Editing a minibinder against Thermotoga Csm2

The binder covered a helical face of Csm2, a CRISPR system Cms protein from Thermotoga. On this surface, tyrosine and phenylalanine rings lay among charged side chains. The 78-residue minibinder met it with its first two helices and the loop between them. All structures and binding outcomes described here came from computation, and none was measured.

Target sequence: MEKENISLKKDVKELVREAERLSQELKKLKLNTTQLRKFHGYLTKIWSKYIYRKNEYSDHPEVFRKEILDDIHFMKIFLAYQVGRGQSGVEKLKETLEPLIDEIENGKDFEKFKKFYDAIVAYHKFYLSKENSEEDK

Starting binder sequence: SSRRRKEVEAEIDDLVDEVVEELDDPSEVRPLILELIELLDLLESGASPSDVQKALQSVQKRFDALIARQREERRRRQ

Modelled complex:
């Protein structure tokens, strides 16, 4: 068994390694930077809201679920929209992210998800930049 | 025609991009995106591109109002 299930239960180091593997796969599937940036921009808005009121969400889990999870679950709708538009590579992104989104129940889960997605964006930008430099040679 | 439909679809997609990029509050982003997705569904179901474009203009006005409010709020915080 060579493949491993991606889960927020893994430590951050493992999640970052999996994000790198996914980023390479998404590049091969020709997912463009714009698609990753759209989801990252929306996630960053949710993240800013979470961090600013972190203690409130920790003290009131129902408020976290109502305000943060609803916005995160909307990412699943947005991913489905992008797949319906025929965007290359978004099916793989959706397949990977949806189970992770479903694992988010609290702020700590959300923090791990955020790190995972940030790593995907960073590696995708890195590999795209490296490819262009090698092509120029 | 197929060209007209594709043009309205592109306008919808462009507004989706603007909404996600420009609005700070994700709770304001969600309903606008859902409405825009509904407009795409209407086009796929055979609705007139002109009728969908009129509905799109209504969503555009709501987006513009939210941006104006957001801009005013940022100015007050300075």
């Amino acid at each position: 068994m060579e493949k491993e299930n991606i889960s927020l239960k893994k430590d951050v180091k493992e999640l970052v390694r999996e994000a790198e593997r996914l980023s390479q796969e998404l590049k091969k599937l020709k997912l463009n930077t714009t698609q990753l940036r759209k989801f990252h921009g929306y996630l960053t808005k949710i993240w800013s809201k979470y961090i600013y009121r972190k203690n409130e969400y920790s003290d009131h889990p129902e408020v976290f679920r109502k305000e943060i999870l609803d916005d995160i679950h909307f990412m699943k709708i947005f991913l489905a929209y992008q797949v319906g538009r025929g965007q290359s590579g978004v099916e793989k992104l959706k397949e990977t992210l949806e189970p992770l989104i479903d694992e988010i129940e609290n702020g700590k889960d959300f923090e791990k998800f955020k790190k995972f997605y940030d790593a995907i964006v960073a590696y995708h930008k890195f590999y795209l930049s490296k490819e262009n430099s090698e092509e120029d040679k | 025609s197929s060209r007209r439909r594709k043009e309205v679809e592109a306008e919808i997609d462009d507004l989706v991009d603007e909404v996600v990029e420009e609005l700070d509050d994700p709770s304001e982003v969600r309903p606008l995106i859902l409405e825009l997705i509904e407009l795409l569904d209407l086009l796929e179901s055979g609705a007139s591109p002109s009728d969908v474009q009129k509905a799109l203009q209504s969503v555009q006005k709501r987006f513009d109002a939210l941006i104006a409010r957001q801009r005013e709020e940022r100015r007050r915080r300075q």

Each variant was compared with the reference, the best design up to that point, beginning with the starting sequence. All edits were made in the binder.

The first variant was p.Ile33Arg + p.Glu44Leu, both in helix 2. Ile33 had rested against the target's Phe74, while Glu44 only grazed the target's Arg85. The pair was computed to be strongly unfavorable and was discarded. The variant could not be placed reliably on the target, so its contacts were unknown. A long, charged arginine may have fitted poorly at a nonpolar contact, but the edits were not separated.

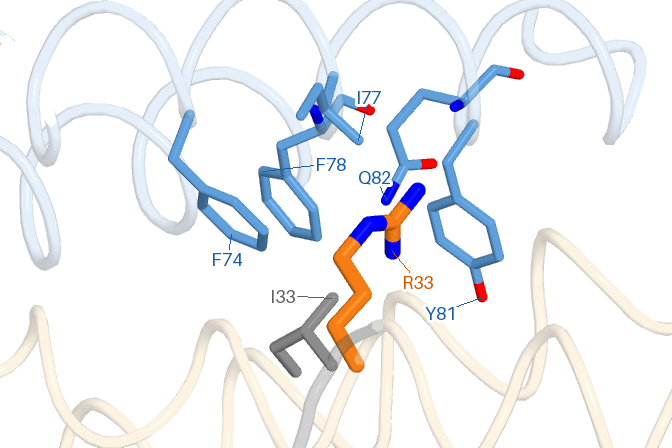
The p.Ile33Arg edit, overlaid on the earlier design's pose near the target's Phe74, Ile77, Phe78, Tyr81 and Gln82, with the old side chain gray, the new one orange and target residues blue. These views use one predicted model apiece and draw its polar contacts as dashes; the text follows the consensus of the predictions, so the two can differ.

In p.Asp17Ser + p.Val29Tyr, helix 1 gave up an aspartate that formed a salt bridge with the target's Lys38, and helix 2 a valine that lay against the target's Tyr42. This combination was predicted to be harmful and was dropped. No dependable binding arrangement emerged. Serine cannot supply the charge for a salt bridge, and tyrosine needs much more room than valine, so either edit could have been responsible.

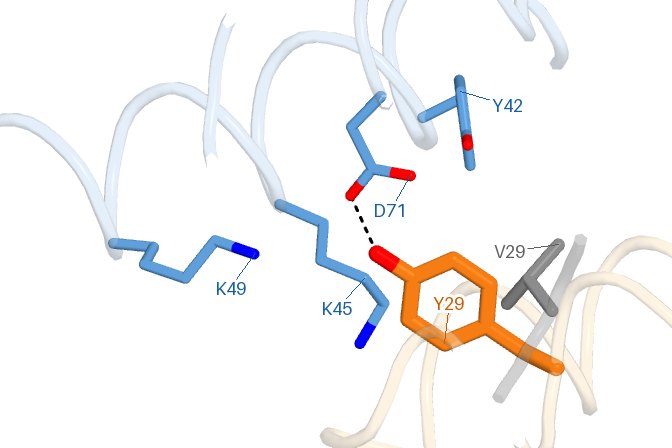
The p.Val29Tyr edit with the target's Tyr42, Lys45, Lys49 and Asp71.

The edit p.Glu44Lys reversed the charge of the helix 2 residue that grazed the target's Arg85. It was computed to be favorable, and the variant became the reference. Lys44 itself only brushed the target's Gly84. The target's Arg85, however, gained a salt bridge with binder Asp17 while losing its bridge with binder Glu9 and its contact with binder Leu40. The benefit may have come from this exchange of partners more than from any contact made by the lysine.

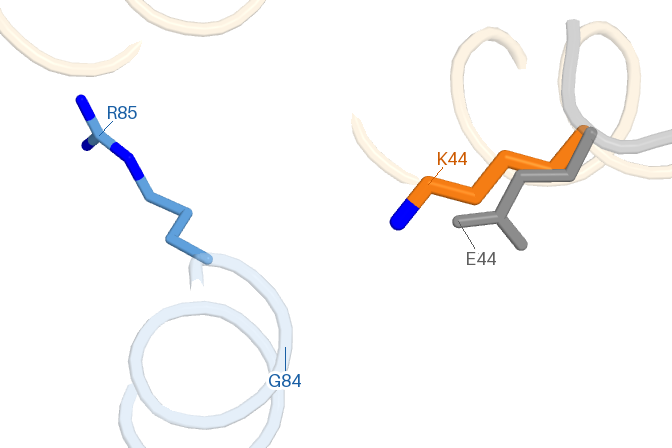
The p.Glu44Lys edit with the target's Gly84 and Arg85.

Next, p.Arg30Trp replaced a helix 2 arginine that paired with the target's Asp71 and leaned on its Phe74. The prediction was unfavorable, and Arg30 stayed. Tryptophan still touched Phe74 and made a hydrogen bond to Asp71, but the salt bridge was gone, and binder Leu40 lost contact with the target's Tyr81. A neutral hydrogen bond was probably a poor substitute for a charge pair.

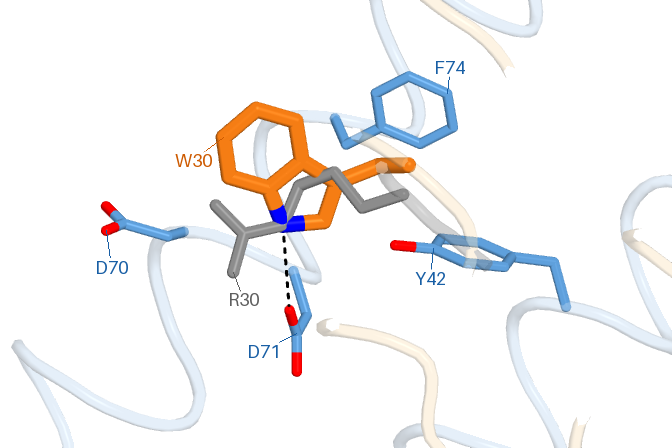
The p.Arg30Trp edit with the target's Tyr42, Asp70, Asp71 and Phe74.

With p.Asp17Glu, the helix 1 side chain that now bridged the target's Lys38 and Arg85 grew by one methylene group. This edit was predicted to be harmful and was not kept. Glu17 made only marginal contact with Lys38 and formed neither salt bridge. Since the charge was unchanged, the shorter aspartate seemed better placed to reach both partners.

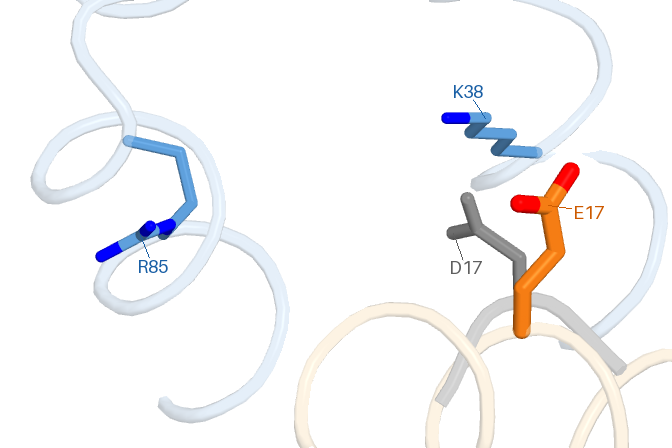
The p.Asp17Glu edit with the target's Lys38 and Arg85.

The variant p.Asp17Glu + p.Ser27Ala combined that substitution with one at a helix 2 serine that had no steady target contact. It was computed to be very unfavorable and was set aside. Here Glu17 bridged to the target's Lys38 but again not to Arg85. Ala27 skimmed the target's Asp71, and binder Pro26 lost contact with the target's Lys45 and Ile46. The larger setback than with p.Asp17Glu alone suggested that removing the serine hydroxyl added a cost, perhaps by unsettling the start of helix 2.

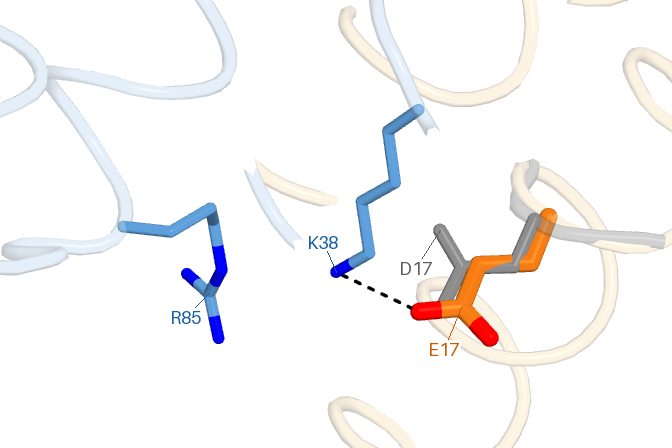
The p.Asp17Glu edit of the paired variant, with the target's Lys38 and Arg85.

The edit p.Ile33Ala trimmed the helix 2 side chain facing the target's Phe74 to a methyl group. It was predicted to be helpful and was carried into the reference. Alanine still reached Phe74. Elsewhere, binder Glu21 gained a backbone hydrogen bond with the target's Lys45, and binder Arg30 came against the target's Asp70. The smaller residue may have let the helices settle more closely onto the surface.

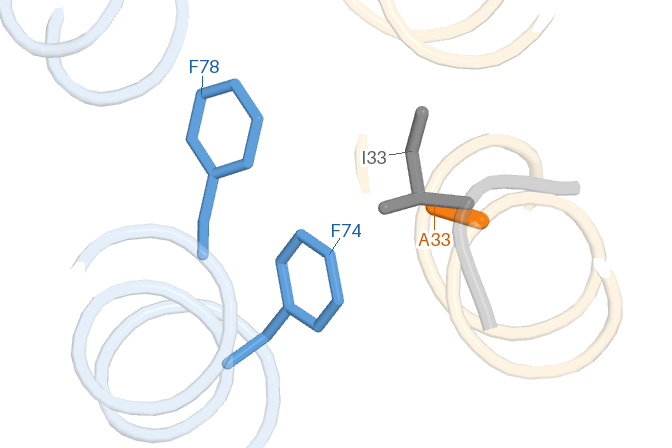
The p.Ile33Ala edit with the target's Phe74 and Phe78.

In helix 3, p.Leu56Ala shortened a leucine that made no lasting contact with Csm2. The edit was predicted to be harmless but brought no gain, so the reference stood. Alanine was equally uninvolved with the target, which probably explained the indifference.

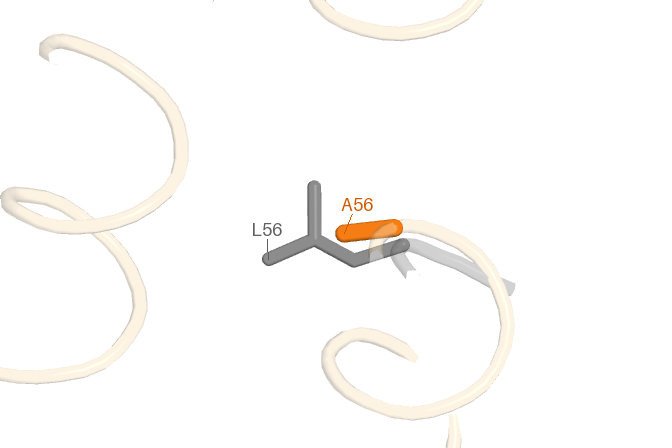
The p.Leu56Ala edit, with no target residue near enough to draw.

The pair p.Pro31Gly + p.Lys54Arg altered helices 2 and 3 at positions without steady target contacts. Together the edits were computed to be favorable, and both entered the reference. Neither new residue engaged the target. Instead, binder Ser27 gained hydrogen bonds to the target's Lys49 and Asp71, and binder Pro26 gained a backbone hydrogen bond with the target's Tyr42, which lost a contact with binder Val20. Removing a proline from within helix 2 may have let its first turn shift, although neither edit was tested alone.

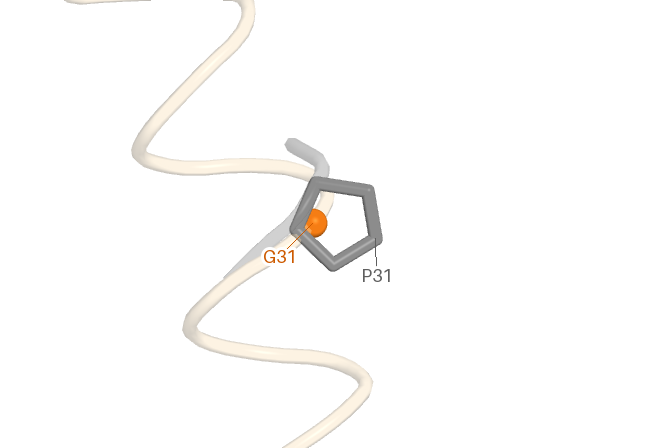
The p.Pro31Gly edit, with no target residue within drawing range.

Another charge reversal, p.Glu21Lys, affected a helix 1 residue that by then only lightly touched the target's Lys45. It was computed to be neutral and was not adopted. Lys21 made a backbone hydrogen bond with that target lysine. Glutamate had made such a bond in an earlier reference, so side-chain charge seemed to matter little here.

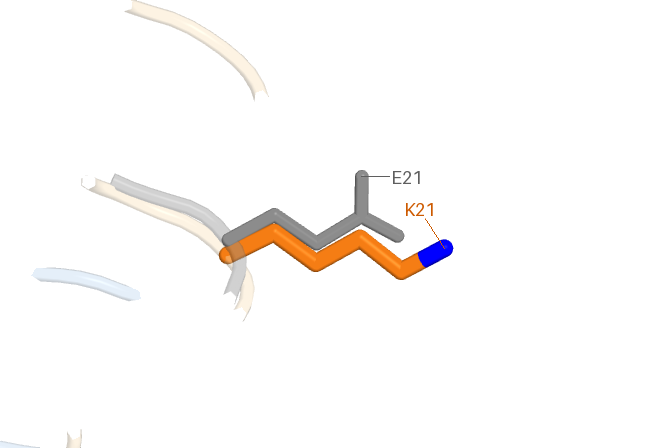
The p.Glu21Lys edit, with no target residue close enough to show.

The variant p.Asp17His + p.Arg30Leu changed two charged residues. Asp17 had bridged the target's Lys38 and Arg85, while Arg30 had paired with the target's Asp71 and lain against its Asp70 and Phe74. The predicted harm was severe, and the variant was rejected. Its position on the target was too uncertain for contacts to be assigned. Losing complementary charges on both helices was a plausible cause, though the share of each edit was unknown.

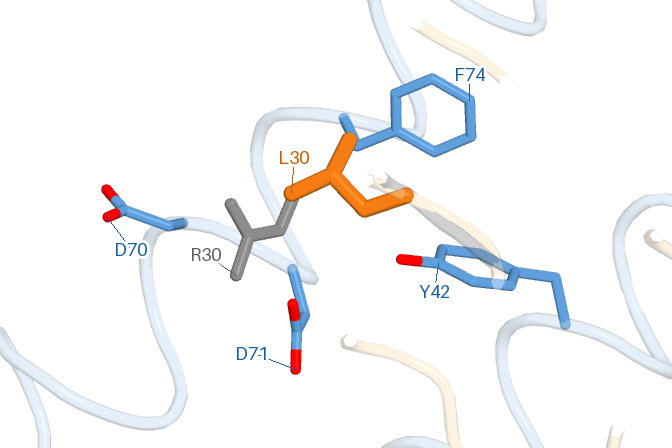
The p.Arg30Leu edit, overlaid on the earlier design's pose, with the target's Tyr42, Asp70, Asp71 and Phe74.

The single edit p.Arg30Gln put a neutral amide in place of the arginine beside the target's Asp70, Asp71 and Phe74. It was computed to be highly unfavorable, leaving the reference unchanged. Like tryptophan, glutamine kept the Phe74 contact and hydrogen-bonded to Asp71 without a salt bridge. The hydrogen bonds of binder Pro26 and Ser27 to the target also disappeared. Arginine's charge and reach apparently helped hold this end of helix 2 in place.

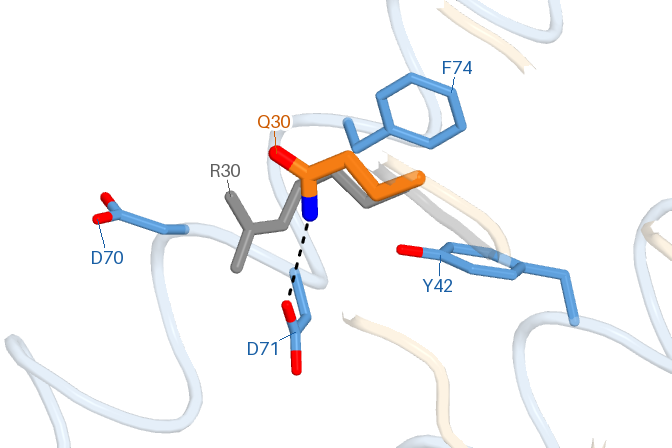
The p.Arg30Gln edit with the target's Tyr42, Asp70, Asp71 and Phe74.

In p.Asp24Glu + p.Pro26Trp, the loop aspartate had only grazed the target's Lys45. The proline, at the start of helix 2, had nestled among the target's Tyr42, Lys45, Ile46, Lys49 and Asp71. The pair was predicted to be very harmful and was discarded. Glu24 had no steady contact. Trp26 reached the target's Phe74 but lacked the Lys49 contact and the backbone bond with Tyr42. Binder Val20 regained Tyr42, yet binder Ser27 lost its hydrogen bonds and binder Arg30 left the target's Asp70. The bulky ring may have displaced its neighbors, though a role for Glu24 could not be excluded.

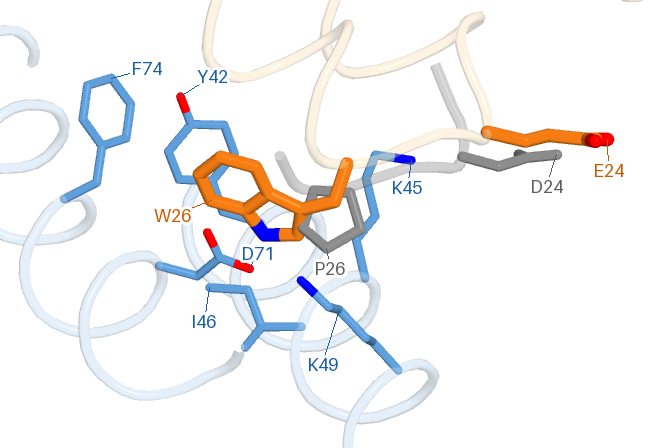
The p.Pro26Trp and p.Asp24Glu edits with the target's Tyr42, Lys45, Ile46, Lys49, Asp71 and Phe74.

The edit p.Glu35Gln removed a charge from a helix 2 position with no persistent target contact. Its computed effect was negligible, and Glu35 was retained. Glutamine also stayed clear of Csm2, consistent with a position that contributed little to the interface.

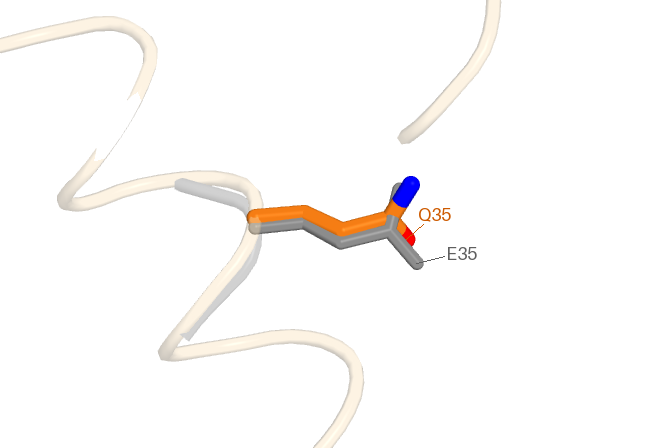
The p.Glu35Gln edit, with no target residue near enough to appear.

With p.Ser27Asn, an amide replaced the helix 2 hydroxyl that hydrogen-bonded to the target's Lys49 and Asp71. The result was computed to be unfavorable, so serine stayed. Asn27 merely brushed both residues. Asparagine can donate and accept hydrogen bonds, but its larger group probably could not match the geometry of the compact hydroxyl.

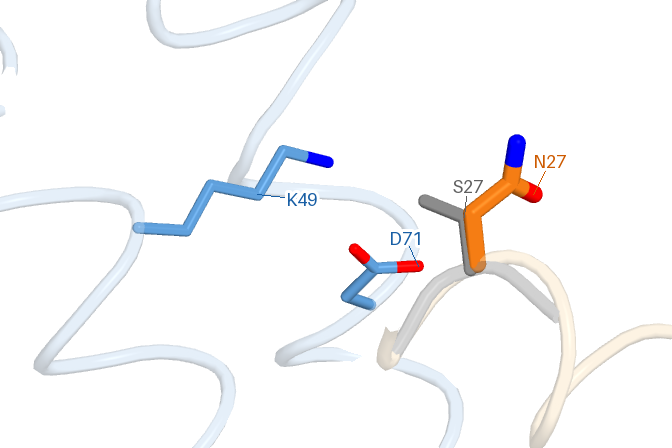
The p.Ser27Asn edit with the target's Lys49 and Asp71.

The edit p.Pro26His changed only the proline seated among the target's Tyr42, Lys45, Ile46, Lys49 and Asp71. It was predicted to be strongly harmful and was not retained. Histidine kept most of these contacts but lost Lys49 and the backbone bond with Tyr42, and binder Ser27 again lost its hydrogen bonds. The resemblance to the tryptophan variant suggested that proline's small, rigid ring both fitted the site and positioned the neighboring serine.

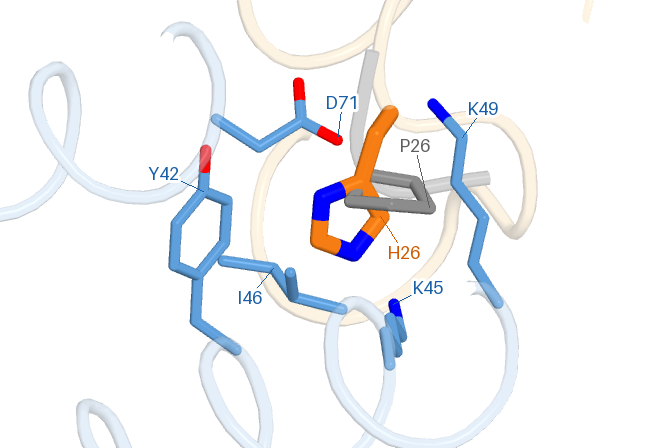
The p.Pro26His edit with the target's Tyr42, Lys45, Ile46, Lys49 and Asp71.

In helix 2, p.Ser45Lys introduced a positive charge where the binder's serine had no steady target contact. The edit was predicted to be harmless, without being helpful, and was not carried forward. The new lysine found no lasting partner on the target either, which likely accounted for the lack of change.

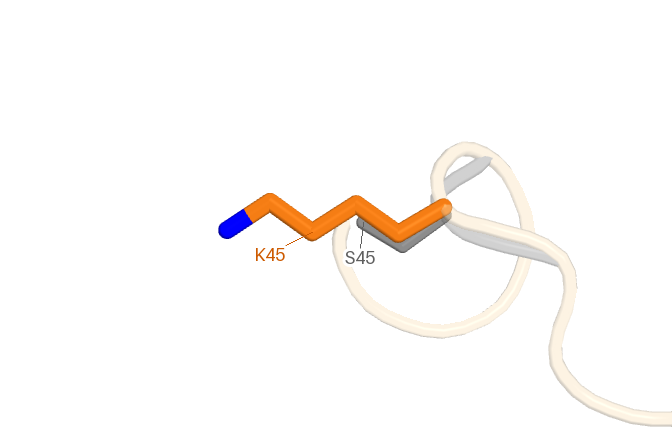
The p.Ser45Lys edit, with no target residue close enough to draw.

The best design overall carried p.Pro31Gly + p.Ile33Ala + p.Glu44Lys + p.Lys54Arg. It was computed to be far more favorable than the starting design, and its interface was predicted with confidence.

Final binder sequence: SSRRRKEVEAEIDDLVDEVVEELDDPSEVRGLALELIELLDLLKSGASPSDVQRALQSVQKRFDALIARQREERRRRQ

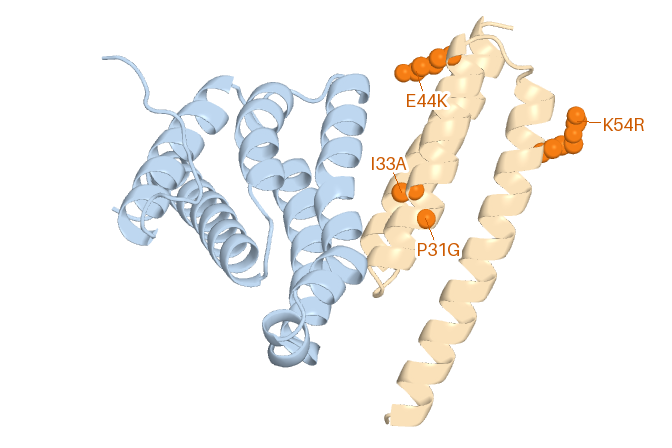
The whole final complex, with the target pale blue, the binder pale orange and the side chains that differ from the start as orange spheres.

The predictions favored a binder that covered the target's aromatic rings with aliphatic side chains. Binder Val16, Ile37 and Leu40 met the target's Tyr81, binder Val20 its Phe78, binder Val29 its Tyr42, and binder Leu34 its Phe74 and Ile77, although none of these binder positions was varied alone. At binder position 33, facing Phe74, a small alanine was preferred to isoleucine.

Around this core, the predictions favored closely fitted polar groups. On helix 1, a short acidic Asp17 bridged the target's Lys38 and Arg85, while Asp13, which was never edited, engaged the target's Tyr81 and Arg85. On helix 2, the preferred residues were a compact Pro26 beside the target's Tyr42 and Ile46, a small hydroxyl at Ser27 for its Lys49 and Asp71, and a long, positive Arg30 for its Asp71. Backbone hydrogen bonds from binder Val20 and Leu23 to the target's Lys45 completed the interface, and at its edge the binder did better with Lys44 than with glutamate. The changes to avoid, by these predictions, were a longer acid at binder position 17, a larger ring at 26, replacement of the hydroxyl at 27 and a neutral side chain at 30.